Interviewer: A lone tyrosine stands out in the mostly helical site on our target, a DUF1844 domain-containing protein from Gordonia.

The target sequence is: MTTPKINRQAYRDALAYLYAKLTADQDGMRAVATGCEDPVGMVDAIADMSLGLASIATTNQPRLWLDKLRDDLDPLLDAYDSRTEDGGTDAP

The starting minibinder, 86 residues long, is: MSKEERRKRKLREGLRRMAEYIEKNRAIMAALGGKLSPELVSRMREVLEKIKKVEEMSLDELVDLWVEGADVMIDLLSAVIKKAAS

Structure prediction before any mutation:
Amino acid sequence: MTTPKINRQAYRDALAYLYAKLTADQDGMRAVATGCEDPVGMVDAIADMSLGLASIATTNQPRLWLDKLRDDLDPLLDAYDSRTEDGGTDAP
Amino acid sequence: MSKEERRKRKLREGLRRMAEYIEKNRAIMAALGGKLSPELVSRMREVLEKIKKVEEMSLDELVDLWVEGADVMIDLLSAVIKKAAS
């Protein structure tokens, strides 16, 4: 386990990015990327969320997945923090 | 270092992380016997070549590449998972 906690803002930024992408909002995608404080963390968060999206792809409902993440984000991040595991995907 | 230089450094690190996801998942797709559309393959190649030149890019260019690269990464990850689940 790396020492750093999950960057909650990077996950919120990733979610905002994916909502913008879902609606083809190029200006919104660029604005989120421009304002993000932790681009590496945001990349990891986008990859995590995209894997979850693809895991439910049999229903092909990406908005439902994003809505679920929106509702459950804080509890999910709390669970990640409490595990203190190396599942983090830090750059070396 | 300036705030702009720090931000550019972080964006370059993010882009290199994207390239790692792209390279890894391209290899996984090949191992699964899957095929990627020619359009996606072209986009992957272009993004990876541009990422090799991130030290030469302005902040605006880095953000533009980040958006382009994230699109490619998302599309590739989706293709790999769909193939693995098929």

How do they meet?

Designer: Every structure and outcome here is computed, and none comes from measurement. That tyrosine, Y17, faces binder helix 3, as do the target's K21 and R30. Binder helix 1 lies against target P39, V43 and D44.

Interviewer: The first trial combines binder edits M18→I, W66→F and L77→Q. What happens?

Designer: Beforehand, M18 touches target V43, W66 meets Y17, A33, M42, V43 and I46, and L77 rests on A47 and S50. Predicted affinity rises sharply, making this the running best. I18 keeps V43, F66 sits among A33, P39, M42 and V43, and Q77 hydrogen-bonds to A47's backbone. The smaller ring may fit better, but no edit can be credited alone.

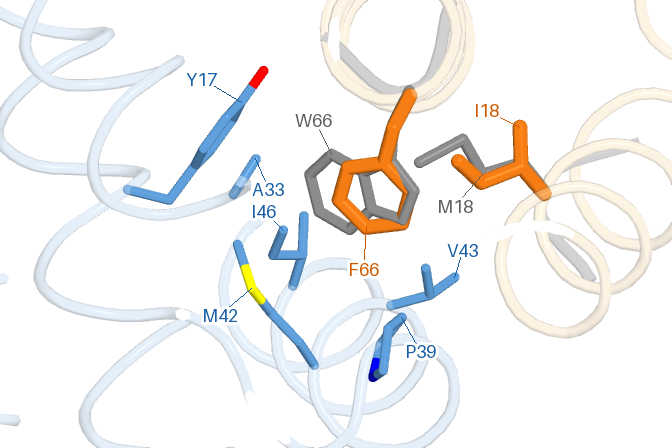
W66→F and M18→I near target Y17, P39 and V43, with old side chains gray, new ones orange and target residues blue. Dashes in these pictures mark polar contacts in a single prediction; only those that persist from model to model count as bonds in the text.

Interviewer: What about F66→H, in that cluster of target A33, P39, M42 and V43?

Designer: Computed binding goes down steeply, so F66 stays. No reliable pose emerges, but histidine is probably too polar for this hydrophobic patch.

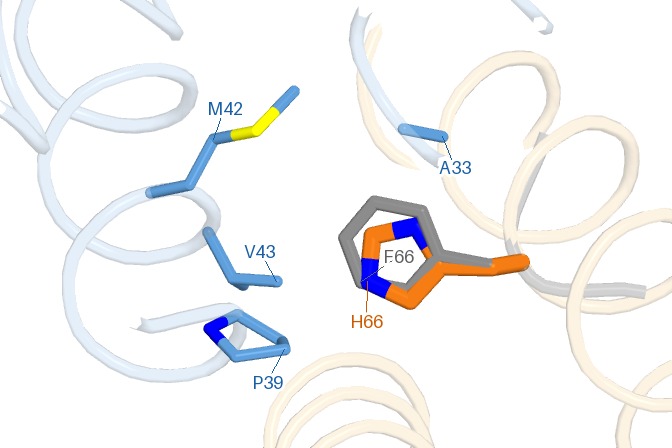
F66→H laid onto the earlier pose, with target A33, P39, M42 and V43.

Interviewer: Binder V63, on helix 3, leans on target R30. What does V63→I do?

Designer: Predicted affinity holds about level, and valine stays. Isoleucine also reaches target T34, apparently to little benefit.

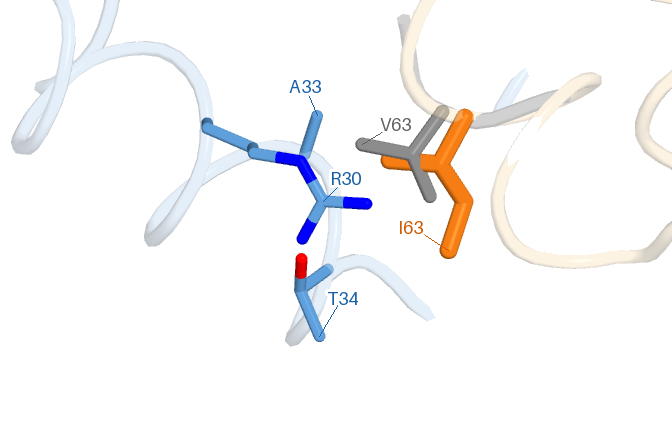
V63→I beside target R30, A33 and T34.

Interviewer: Nearby, binder D60 forms a salt bridge with target R30. And D60→N?

Designer: The modelled interaction is much the same, so D60 remains. Asparagine only grazes R30, and binder D75 loses its bridge to target K21. Binder D64 also pairs with R30, which may make D60's charge dispensable.

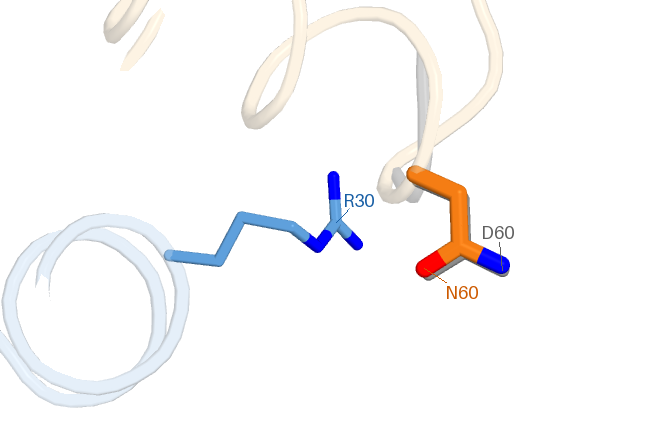
D60→N beside target R30.

Interviewer: On helix 1, E13 just brushes target V40. Does E13→D matter?

Designer: Computed binding hardly moves, and the edit is set aside. Aspartate is similarly peripheral. Binder R7 loses its bonds to target A33 and C36, without evident cost.

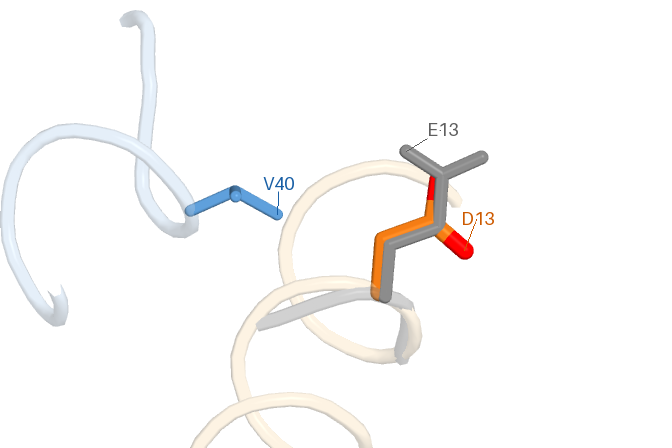
E13→D near target V40.

Interviewer: Binder D71, on helix 3, hydrogen-bonds to target Y17 and pairs with K21. How does D71→M fare?

Designer: It is expected to hurt badly and is dropped. The binder can't be placed with confidence; my inference is that methionine leaves those polar groups without a suitable partner.

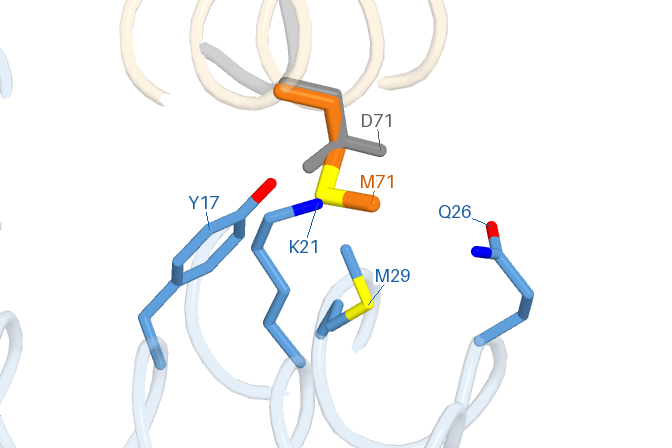
D71→M laid onto the earlier pose, with target Y17, K21, Q26 and M29.

Interviewer: On helix 1, R17 lies against target V43 and forms a salt bridge with D44. What of R17→H?

Designer: Predicted affinity falls, so arginine stays. Histidine touches target V40 and V43 and hydrogen-bonds to D44, which is probably a poor substitute for the charge pair.

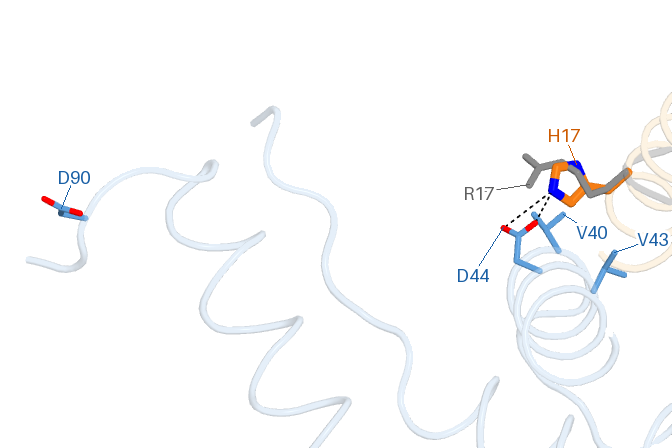
R17→H with target V40, V43 and D44.

Interviewer: Binder V67 touches target M29 and has a backbone hydrogen bond with Y17. What follows from V67→Y?

Designer: There is little change in computed binding, and valine is retained. Tyrosine keeps both contacts and adds target R30, while binder D71 switches to a backbone bond with Y17. This helix 3 position seems to have room for bulk without rewarding it.

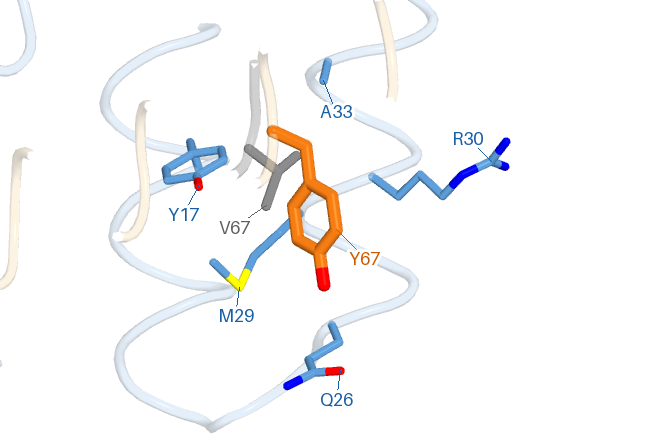
V67→Y with target Y17, M29 and R30.

Interviewer: Early in helix 1, R7 hydrogen-bonds to the backbone of target A33, T34 and C36. And R7→L?

Designer: The modelled interaction gets weaker, so R7 stays. Leucine merely rests on T34, binder F66 loses target P39, and binder D71 loses its Y17 bond. Arginine likely suits the exposed carbonyls where the target helix ends; leucine's side chain can't bond to them.

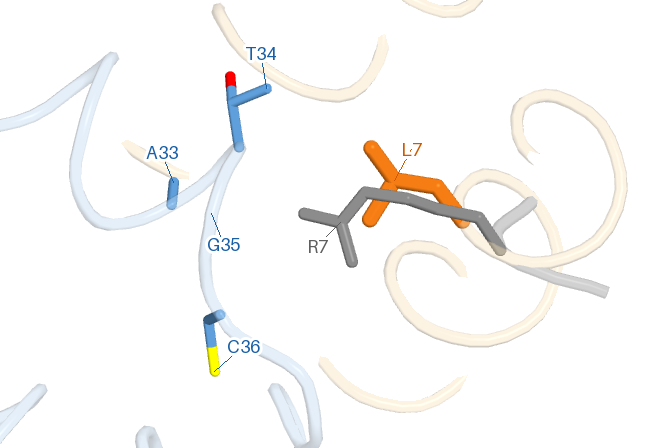
R7→L with target A33, T34, G35 and C36.

Interviewer: Suppose K10→E, F66→L and M73→V come together?

Designer: Binder K10 touches target P39, F66 occupies its hydrophobic patch, and M73 meets target V43, I46 and A47. Predicted affinity falls a long way, and none is kept. With no trustworthy pose, I can only suggest that the smaller side chains leave gaps. The charge reversal could matter too.

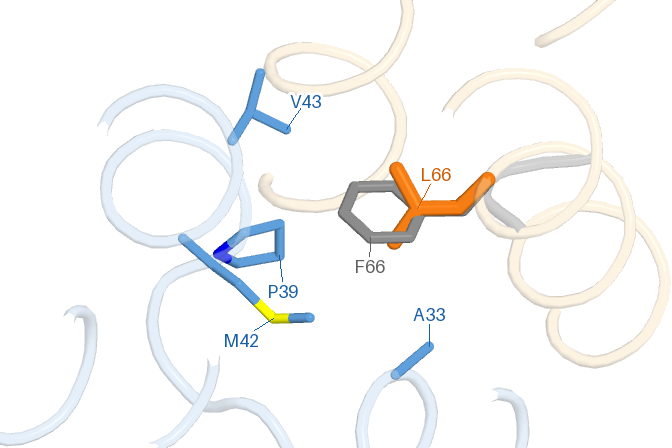
F66→L laid onto the earlier pose, with target A33, P39, M42 and V43.

Interviewer: A85, at the tip of helix 3, has no lasting target contact. What does A85→K bring?

Designer: Computed binding goes up, and the edit joins the running best. Lysine hydrogen-bonds to the backbone of target S55, although binder D75 loses its bridge to K21. The long side chain plausibly anchors this end of the helix.

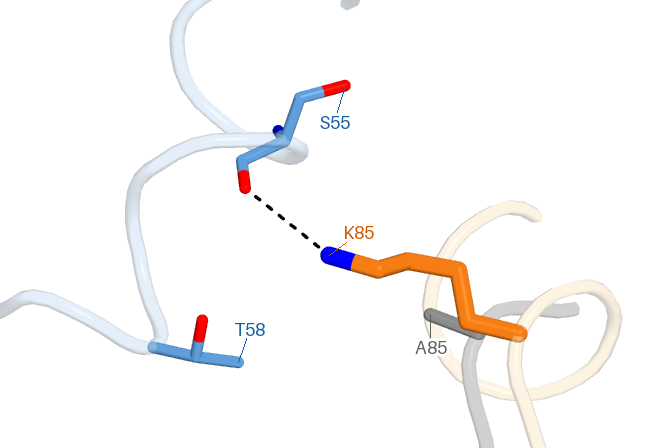
A85→K with target S55 and T58.

Interviewer: Back to binder D71, the partner of target Y17 and K21. How about D71→N?

Designer: The modelled interaction gets stronger, so N71 is carried forward. It keeps the Y17 hydrogen bond and lies against K21. Binder D75 regains its K21 bridge, and I74 adds target Y17 and L18. Taken with methionine's result, this suggests that position 71 needs hydrogen bonding more than charge.

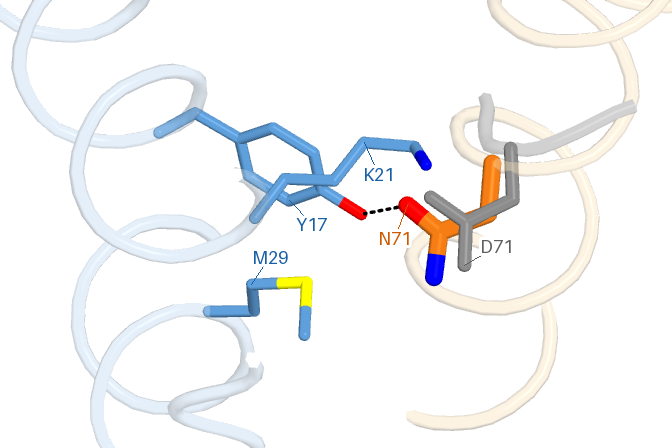
D71→N with target Y17, K21 and M29.

Interviewer: G14, on helix 1, skims target P39, V40 and V43. What happens with G14→L?

Designer: Predicted affinity falls heavily, and glycine stays. The pose becomes uncertain. The two helices probably approach too closely here to admit leucine.

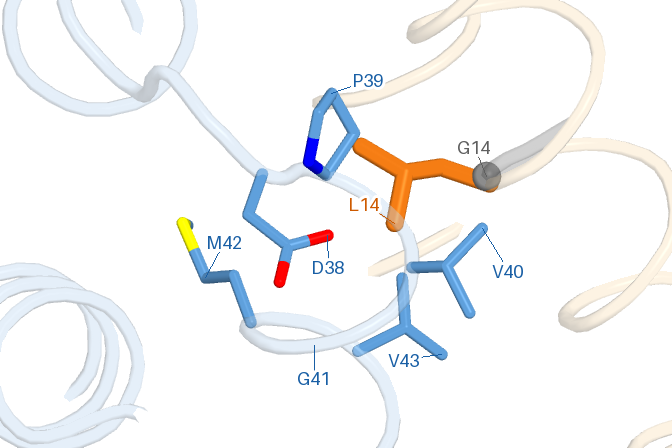
G14→L laid onto the earlier pose, with target P39, V40 and V43.

Interviewer: Binder V67 now rests on target Y17 and M29. And V67→E?

Designer: Computed binding goes far down, so valine remains. Glutamate gains a salt bridge with target R30, but binder D60 loses its own. Packing against Y17 goes too, as do binder R7's bonds to A33 and C36. Since tyrosine is tolerated, charge is a likelier cause than size: another acid may compete for R30.

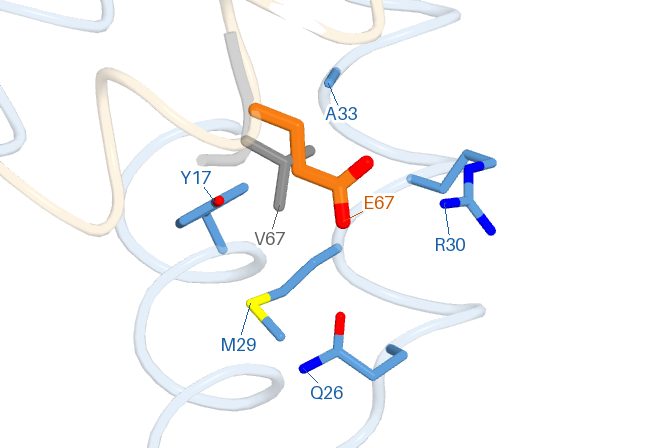
V67→E with target Y17, M29 and R30.

Interviewer: E13→K reverses a binder charge on the fringe of target V40. What is the effect?

Designer: Predicted affinity is essentially unchanged, and E13 stays. Lysine scarcely reaches V40 either, so charge here seems unimportant.

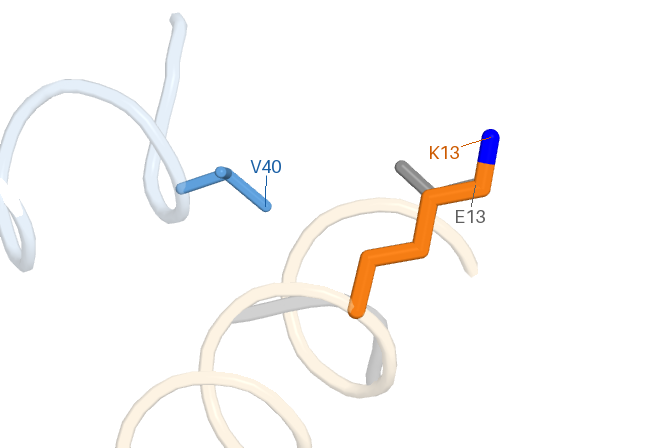
E13→K near target V40.

Interviewer: Binder K85 bonds to the backbone of target S55. What about K85→L?

Designer: That is expected to hurt, so lysine is kept. Leucine finds no stable contact, supporting the idea that lysine's hydrogen bond counts for more than its bulk.

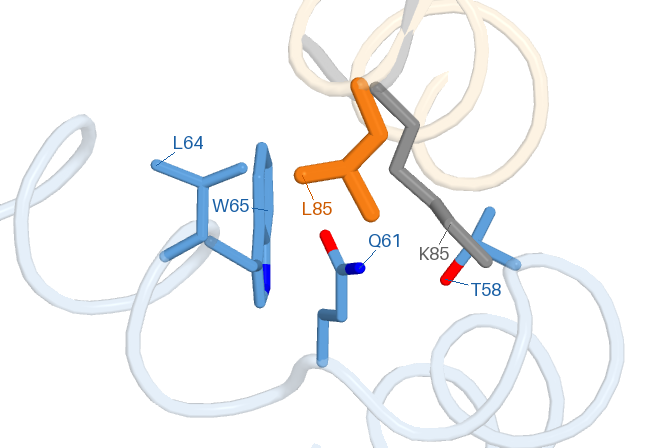
K85→L with the old binder laid onto the new pose, near target T58, Q61, L64 and W65.

Interviewer: Midway along helix 3, M73 contacts target V43 and I46. How does M73→Q do?

Designer: The modelled interaction stays about even, and methionine remains. Glutamine makes only glancing contact with V43, I46 and A47, and binder Q77 loses its bond to A47's backbone. The contacts don't explain why this costs so little.

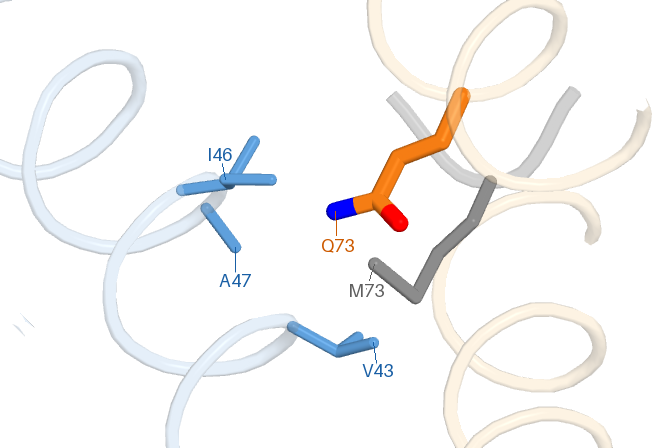
M73→Q with target V43, I46 and A47.

Interviewer: Which design comes out best overall?

Designer: The one carrying M18→I, W66→F, D71→N, L77→Q and A85→K. Its predicted affinity is far above the start's, and its interface is modelled with confidence.

Its sequence is: MSKEERRKRKLREGLRRIAEYIEKNRAIMAALGGKLSPELVSRMREVLEKIKKVEEMSLDELVDLFVEGANVMIDLQSAVIKKAKS

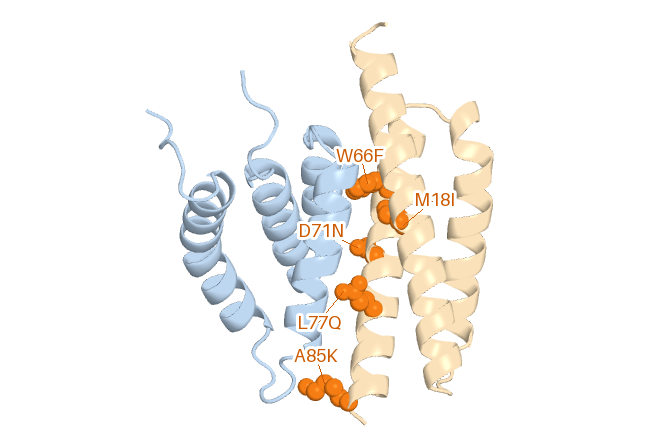
The final complex, with the target pale blue, the binder pale orange and side chains that differ from the start as orange spheres.

Interviewer: So what does this target want from a binder?

Designer: The predictions favor a hydrophobic center surrounded by polar anchors. On helix 3, that means phenylalanine at 66 against target A33, P39 and V43, an uncharged residue at 67, asparagine at 71 for target Y17, and lysine at 85 for the S55 backbone. Helix 1 does best with arginine at 7 for the target's helix end, arginine at 17 for D44, and glycine at 14. Binder Y21, I74 and I81 add packing but go untested, while I18 and Q77 are never tested alone.

Binder positions 13, 60, 63 and 73 tolerate the single edits tried. The predictions argue against histidine at 66 or 17, bulk at 14, an acid at 67, and hydrophobic replacements at 7, 71 or 85.